The target was a HAD family phosphatase from a Phycisphaerales bacterium, and the sequence shown may be only one domain of it. Enzymes of this family typically use a conserved aspartate to transfer phosphoryl groups.

Target sequence: MSGHGEGGWGGRGEIRAVVFDLGGVVVKICRSWKEACAAAGEPFHEIAMSPEVLAARKALVRRFEVDAMGEAEFFEAVAGTTGGLYSAEQFRRIHEAWILAEYPGVAGLIDELHDAGVTTGVLSNTNACHWRQLAPHASIAGHKAKFATPAKVRHLHASHLLKLAKPERAIYDEFARLVSLSPGSLLFFDDLEENVHGARGAGWKAEQVDHTGDTAAQMRGHLRTHGVL

The site was mostly helical. Its apolar, largely aromatic patch comprised W33, V61, F74, F91, I94, H95 and W98. Around this lay basic residues (K58, R62, R169, R200) and acidic ones (E65, E168, E193, E194), with P167 and H197 nearby.

The binder was a nanobody, a single antibody domain that contacts its target mainly through three loops, CDR1 to CDR3.

Starting binder sequence: QVQLQESGGGLVQPGGSLRLSCSASGSTDDIKLMGWYRQALGKQRELVANILTDGNTDYIDSVKGRFTISRDNAKNMVYLQMNSLKPEDTAVYFCNAKERWYIFAWGRDDYWGQGTQVTVSS

Folding the sequences together gives this model.
């Protein structure tokens, strides 16, 4: 493990880890309430969007995203912000339907990176409910994630487990610490500009991905530019 | 839910300076990235500079060393100090704010101000 420590990081600018966001990079997600209702087979109703209701709803999501709120409590509270248009169970079904599919080619890209001696990770703003679809749950016998690609990486991390969220500096610092790599050897892909800028501010390399296109092809292009592939 | 108001534009000679200000009001707790874009006549809008809540900045190459973006989180203000202005900097400058994206957020990726004109000419 430490046999090359004397050379240190002799490849200044050399990428040792490629880190992926999930939504808009590895998995396709809903982009509107209407789309999510359709994906869940639930009726679409316009839900309240006043500043006060939006602020309340966002606060609940933020708490759930960092595990500051239990799942049952979250769905009861967030459904309550809809003025009775949706029950907690309907809201849960819509939320569970939010992750639609995997982007093609990302699983193969991860394999190529591993074959090239580059480790991989995931760093996602997510929650315990979605995480059951994205990662194996060690405490539940026989559990399998619905989407297999995220667990192909070697370092699988999420906001609700770290109790930190992108684009805050601390989540990037914590990831780098957990993988024991210098920030300058990490290359991050995210579809949100603020998360890319946050990673760069923490000393990582980072590139934005256009979620409406072929994300694997875009990442391959960036990887070639960075000399990884 | 977030409103942006720019000020500070005007007419200036080449080599001069201007300071743009952007005031953010409303539900600003989720605004993590703010910045300035500009649009010259007949051109597409382009990023000039961005700043995160922790003060981390980014600039396009053509303004590095001449422009400085800063923010005052307590006042919800973002500033663009523009020095050594050139005729090529002539544009309408727009303040932009990007919310952290959340599941269930509807139809908004960005907030924009109305723009303030900067004209650099002799």
């Amino acid at each position: 493990m430490s046999g090359h420590g004397e050379g240190g990081w002799g490849g200044r600018g050399e990428i040792r880890a490629v880190v992926f966001d999930l939504g808009g990079v590895v998995v396709k997600i809903c982009r509107s309430w209407k789309e999510a209702c359709a994906a869940a087979g639930e009726p679409f109703h316009e839900i309240a969007m006043s500043p006060e209701v939006l602020a309340a709803r966002k606060a609940l999501v933020r708490r759930f995203e960092v595990d500051a709120m239990g799942e049952a409590e979250f769905f009861e509270a967030v459904a309550g912000t809809t003025g009775g248009l949706y029950s907690a169970e309907q809201f849960r079904r819509i939320h569970e339907a939010w992750i639609l599919a995997e982007y093609p080619g990302v699983a193969g890209l991860i394999d190529e990176l591993h074959d090239a001696g580059v480790t991989t990770g995931v760093l996602s703003n997510t929650n315990a409910c979605h995480w059951r679809q994205l990662a194996p749950h060690a405490s539940i016998a026989g559990h399998k994630a619905k989407f297999a690609t995220p667990a192909k990486v070697r370092h699988l991390h999420a906001s609700h487990l770290l109790k930190l969220a992108k684009p805050e500096r601390a989540i990037y610092d914590e990831f780098a610490r957990l993988v024991s790599l210098s920030p300058g050897s990490l290359l991050f892909f995210d579809d949100l500009e603020e998360n890319v800028h946050g990673a760069r501010g923490a000393g990582w390399k980072a590139e934005q991905v256009d979620h409406t296109g072929d994300t694997a092809a875009q990442m391959r292009g960036h990887l070639r530019t960075h000399g990884v592939l | 839910q977030v409103q942006l108001q720019e000020s500070g534009g005007g007419l200036v000679q080449p080599g001069g300076s201007l300071r743009l200000s952007c005031s953010a009001s409303g539900s600003t707790d989720d605004i993590k990235l703010m910045g300035w874009y500009r649009q010259a006549l007949g051109k597409q809008r382009e990023l000039v500079a961005n700043i995160l809540t922790d003060g981390n900045t980014d600039y396009i190459d053509s303004v590095k060393g001449r422009f400085t973006i800063s923010r005052d989180n307590a006042k919800n203000m973002v500033y663009l100090q523009m020095n050594s202005l050139k005729p090529e900097d002539t544009a309408v400058y727009f303040c932009n704010a990007k919310e952290r994206w959340y599941i269930f957020a509807w139809g908004r990726d960005d907030y924009w101000g109305q723009g303030t004109q900067v004209t650099v000419s002799s």

Both chains are numbered sequentially, without an antibody scheme. The structures and the rankings described here were all computed; no binding was measured. Each variant was compared with the running best, which at first was the starting binder.

Under the N50T, L52R, R108Q variant, interaction with the target was predicted to be strongly disfavoured, and the starting binder was retained. In CDR2, N50 had hydrogen-bonded to target E193 and L52 had rested on H197; R108, in CDR3, had no steady contact. The variant could not be placed reliably on the site. Replacing apolar L52 with a charged side chain was a plausible cause, but the substitutions were not separated.

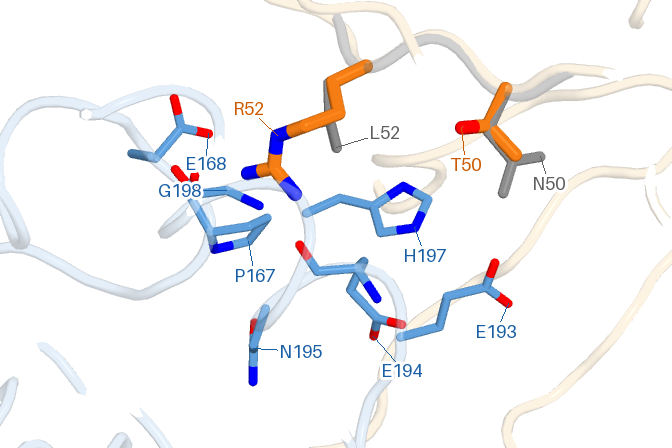
Substitutions L52R and N50T (old side chains gray, new orange) near target residues E193 and H197 (blue), with the variant laid onto the earlier design's pose. The close-ups each come from a single predicted structure, whose polar contacts are dashed; a bond that most other predictions lack is treated as absent in the text.

S27F, N56L and E99D on the binder: predicted binding was far down vs. the running best, which did not change. S27 (CDR1) had no steady contact, N56 (CDR2) sat against target G201, and E99 (CDR3) formed a salt bridge with K58. None of these positions was modelled dependably afterwards. Aspartate keeps the charge of glutamate but is shorter, so a weakened link to K58 may have contributed.

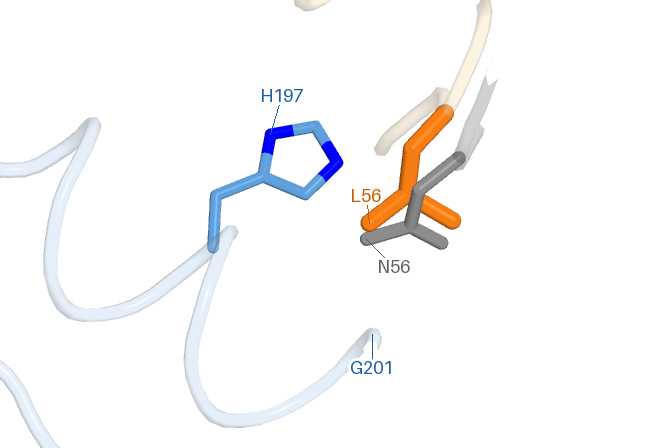
Substitution N56L beside target residues H197 and G201.

As a variant of the running best, L33A, Y102T, W106Q was predicted to be a much weaker binder of the target, and it was not carried forward. L33 (CDR1) had covered E193 and E194. In CDR3, Y102 had contacted K58, V61 and R62, with a hydrogen bond to R62, while W106 had lain against S32, W33, I47 and M49. The binding pose became unreliable, perhaps because all three replacements removed apolar or aromatic surface.

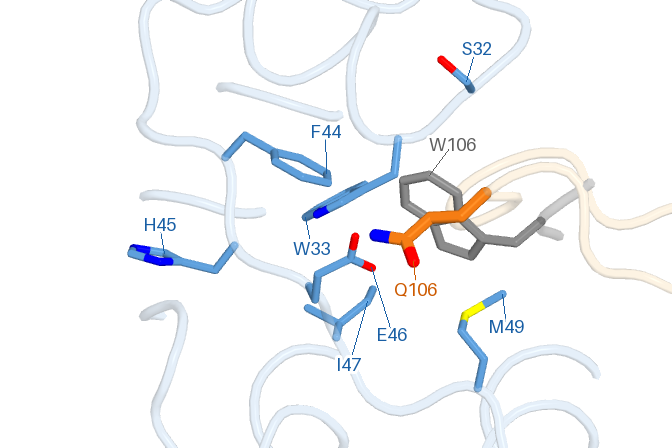
Substitution W106Q near target residues W33, I47 and M49.

Evaluated K32N, I103P. This binder was predicted to bind about as strongly as the running best, which was kept. K32 (CDR1) had touched P167 and paired with E168; N32 made only marginal contact with P167 and E194. I103 (CDR3) had rested on W98, whereas P103 formed a backbone hydrogen bond to it. W106 also gained contact with F91. Gains in CDR3 may have offset the lost charge pair.

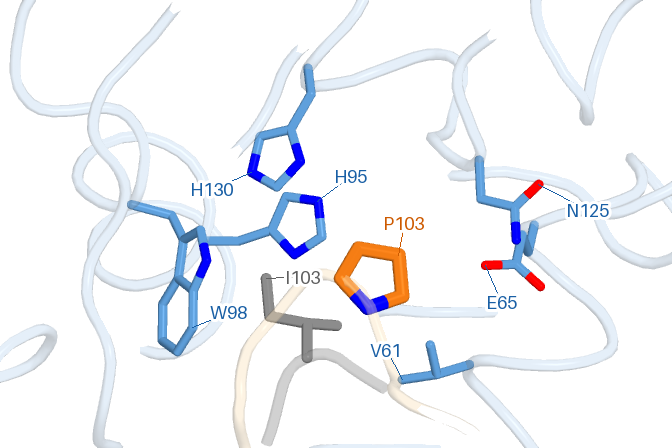
Substitution I103P near target residues W98 and H95.

Under the N56S, T57A variant, interaction with the target was predicted to be favoured, and both CDR2 substitutions were carried forward. N56 had lain against G201; S56 instead formed a backbone hydrogen bond to H197, which A57 grazed. In CDR3, W101 and I103 gained backbone hydrogen bonds to E194 and W98, though F104 lost contact with F91. The smaller side chains may have allowed a closer approach, but their separate effects are unknown.

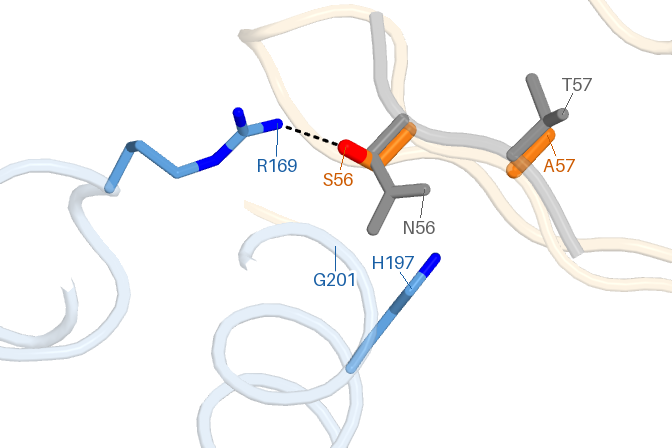
Substitutions N56S and T57A near target residues R169, H197 and G201.

L33I and R100K on the binder: predicted binding was far down vs. the running best, which stayed in place. L33 had contacted E193, E194 and H197, and R100 (CDR3) had paired with E65 while touching P167. The variant had no dependable pose. Both replacements were conservative, preserving apolar character at one position and positive charge at the other, so the contacts did not explain so large a loss.

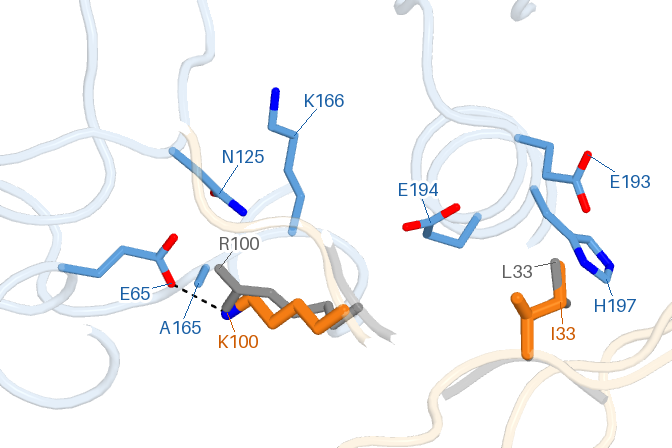
Substitutions R100K and L33I near target residues E65, E193 and H197.

As a variant of the running best, L33S, Y102F was predicted to be a much weaker binder of the target, and it was set aside. L33 had again covered E193, E194 and H197, while Y102 had lain on K58, V61 and R62. Neither new contact set could be modelled with confidence. Phenylalanine keeps the aromatic ring but lacks the hydroxyl, and serine gives up apolar surface; either change could have mattered.

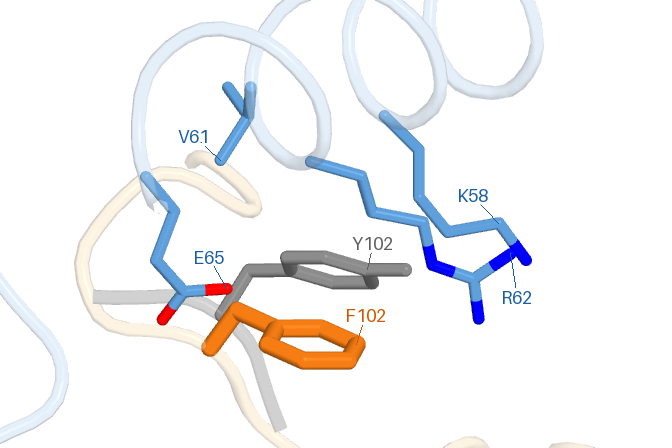
Substitution Y102F near target residues K58, V61 and R62.

Evaluated L52F, R108K. This binder was predicted to bind far more weakly than the running best, which remained unchanged. L52 had rested on P167 and H197, and R108 now had a salt bridge with E194. The pose was lost despite preserved apolar character at 52 and positive charge at 108. The larger phenylalanine may have fitted poorly, although the lysine could not be excluded as the cause.

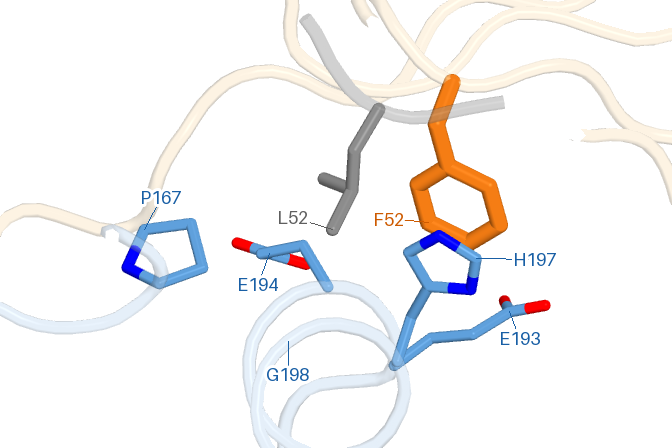
Substitution L52F near target residues P167, E194 and H197.

Under the L52T, A105T variant, interaction with the target was predicted to be disfavoured, and neither substitution was kept. T52 still touched H197 but no longer P167. In CDR3, A105 had only grazed W33 and W98, whereas T105 contacted K58. F104 gained W33 and F91, but I103 lost its backbone hydrogen bond to W98. The more polar threonine at 52 may have suited this contact less well.

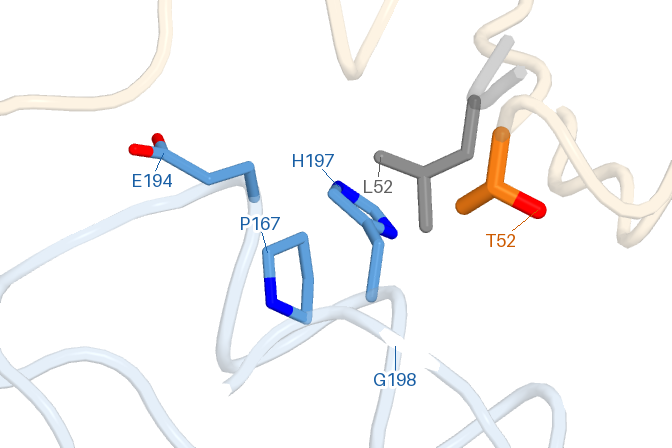
Substitution L52T near target residues P167 and H197.

D58E and W106G on the binder: predicted binding was far up vs. the running best, and both substitutions were carried forward. E58 (CDR2) kept the contact with H197 and the salt bridge with R200, adding closer contact with R200. W106 had spread over W33, M49, L54, R57, K58, V61 and F91; G106 only skimmed R31, S32, W33 and W98. F104 meanwhile gained W33, R57 and F91. Removing the bulky tryptophan may have made room for F104, although D58E was not tested apart.

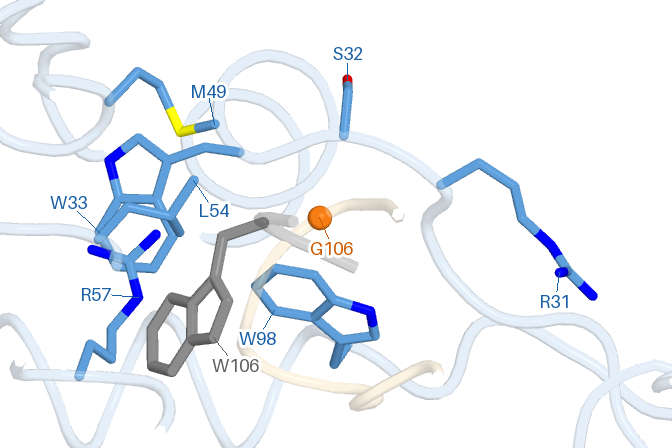
Substitution W106G near target residues W33, M49, R57 and W98.

As a variant of the running best, L33P, L52R, A57S was predicted to be a much weaker binder of the target, and it was not adopted. L33 had contacted E193, E194 and H197, L52 had lain on P167 and H197, and A57 had grazed H197. No reliable pose remained. Proline restricts the backbone and arginine adds charge, so either could have disturbed the site.

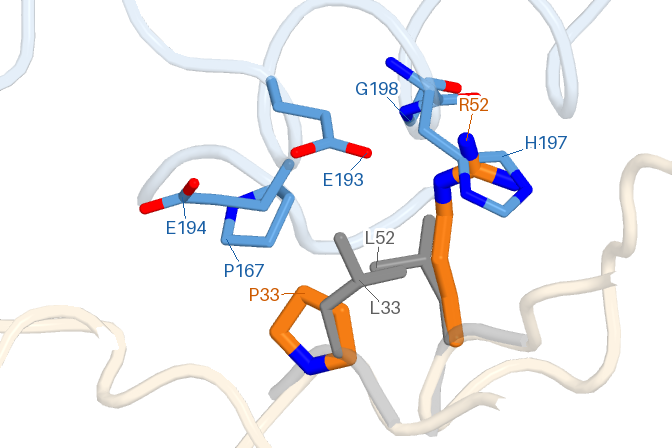
Substitutions L52R and L33P near target residues P167, E193 and H197, with the variant laid onto the earlier design's pose.

Evaluated D29F, K98R, I103S. This binder was predicted to bind more strongly than the running best, and all three substitutions were carried forward. F29 (CDR1) gained contact with R62. In CDR3, R98 formed a salt bridge with E193, which K98 had only lain against. S103 gave up I103's contacts with I29 and H130 but kept the backbone hydrogen bond to W98 and added another hydrogen bond to it. Better matched polar and charged contacts may have helped, with credit undivided.

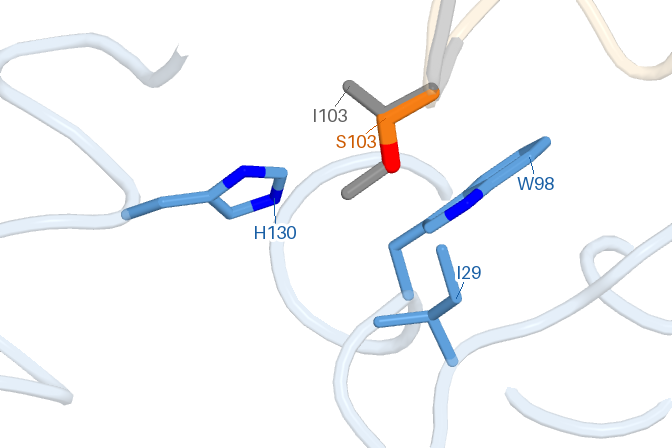
Substitution I103S near target residues I29, W98 and H130.

Under the L52V, F104K variant, interaction with the target was predicted to be strongly disfavoured, and the running best stood. L52 had touched P167 and H197. F104 had been buried among W33, R57, V61, F74, F91, I94, H95 and W98. The pose could not be trusted, plausibly because lysine put a charge where an aromatic ring had filled an apolar pocket, though L52V may have contributed.

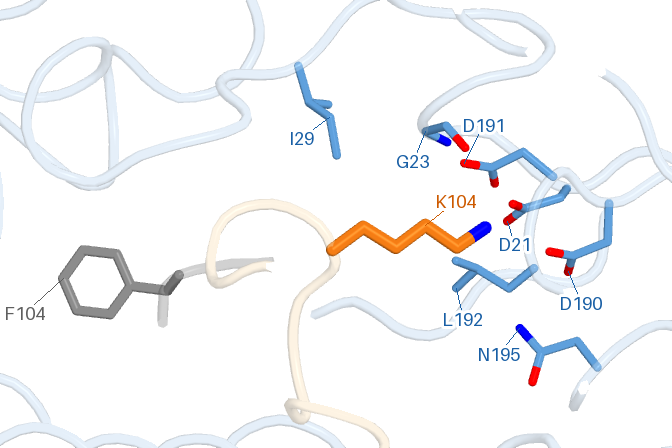
Substitution F104K near target residues I29, D190 and L192, with the variant laid onto the earlier design's pose.

D30Y and N50H on the binder: predicted binding was far down vs. the running best, and neither substitution was adopted. D30 (CDR1) had formed a salt bridge with R62; Y30 only lay against it. H50 kept the hydrogen bond to E193 and added contact there, yet L33 lost E193, S56 lost a hydrogen bond to R169, and F104 lost its backbone hydrogen bond to R57. D109 gained a salt bridge with K58. Loss of the charge pair at R62 may have contributed.

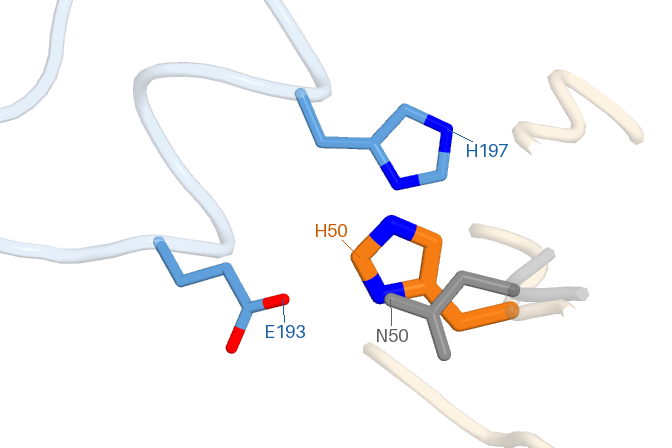
Substitution N50H near target residues E193 and H197.

The best design overall was therefore the one carrying D29F, N56S, T57A, D58E, K98R, I103S and W106G, predicted to bind far more strongly than the starting binder.

Final binder sequence: QVQLQESGGGLVQPGGSLRLSCSASGSTFDIKLMGWYRQALGKQRELVANILTDGSAEYIDSVKGRFTISRDNAKNMVYLQMNSLKPEDTAVYFCNARERWYSFAGGRDDYWGQGTQVTVSS

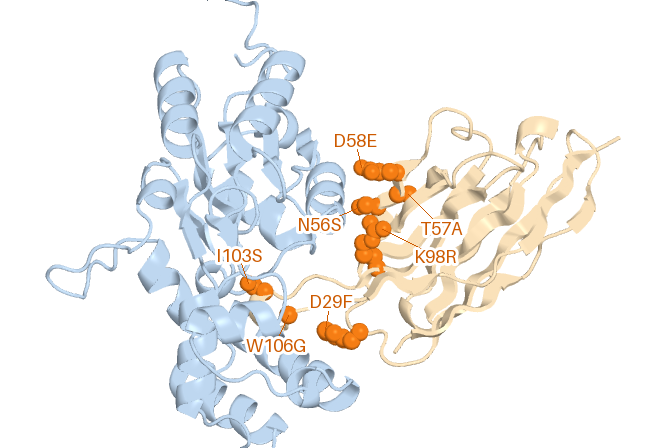
The whole final complex, with the target in pale blue, the binder in pale orange and the side chains that differ from the start as orange spheres.

For this target, the predictions favored an aromatic side chain at 104, buried in the apolar pocket, with a small residue at 106 beside it. They also favored leucine at 33 and 52: every replacement tried at either position ranked lower, although always alongside other substitutions. Y102 likewise appeared worth keeping against K58, V61 and R62.

Around the pocket, the favored pattern was opposite charge: D30 toward R62, E58 toward R200, E99 toward K58, R98 toward E193, R100 toward E65 and R108 toward E194. Retaining charge alone may not suffice, since variants containing E99D, R100K or R108K ranked far lower. N50 hydrogen-bonded to E193, and both variants altering it fared badly. Small residues were favored at 56 and 57, while 103 appeared tolerant, with serine present in the best design. The changes to avoid were charge at 52 or 104 and loss of the acidic group at 30, all with the caution that no substitution was tested alone.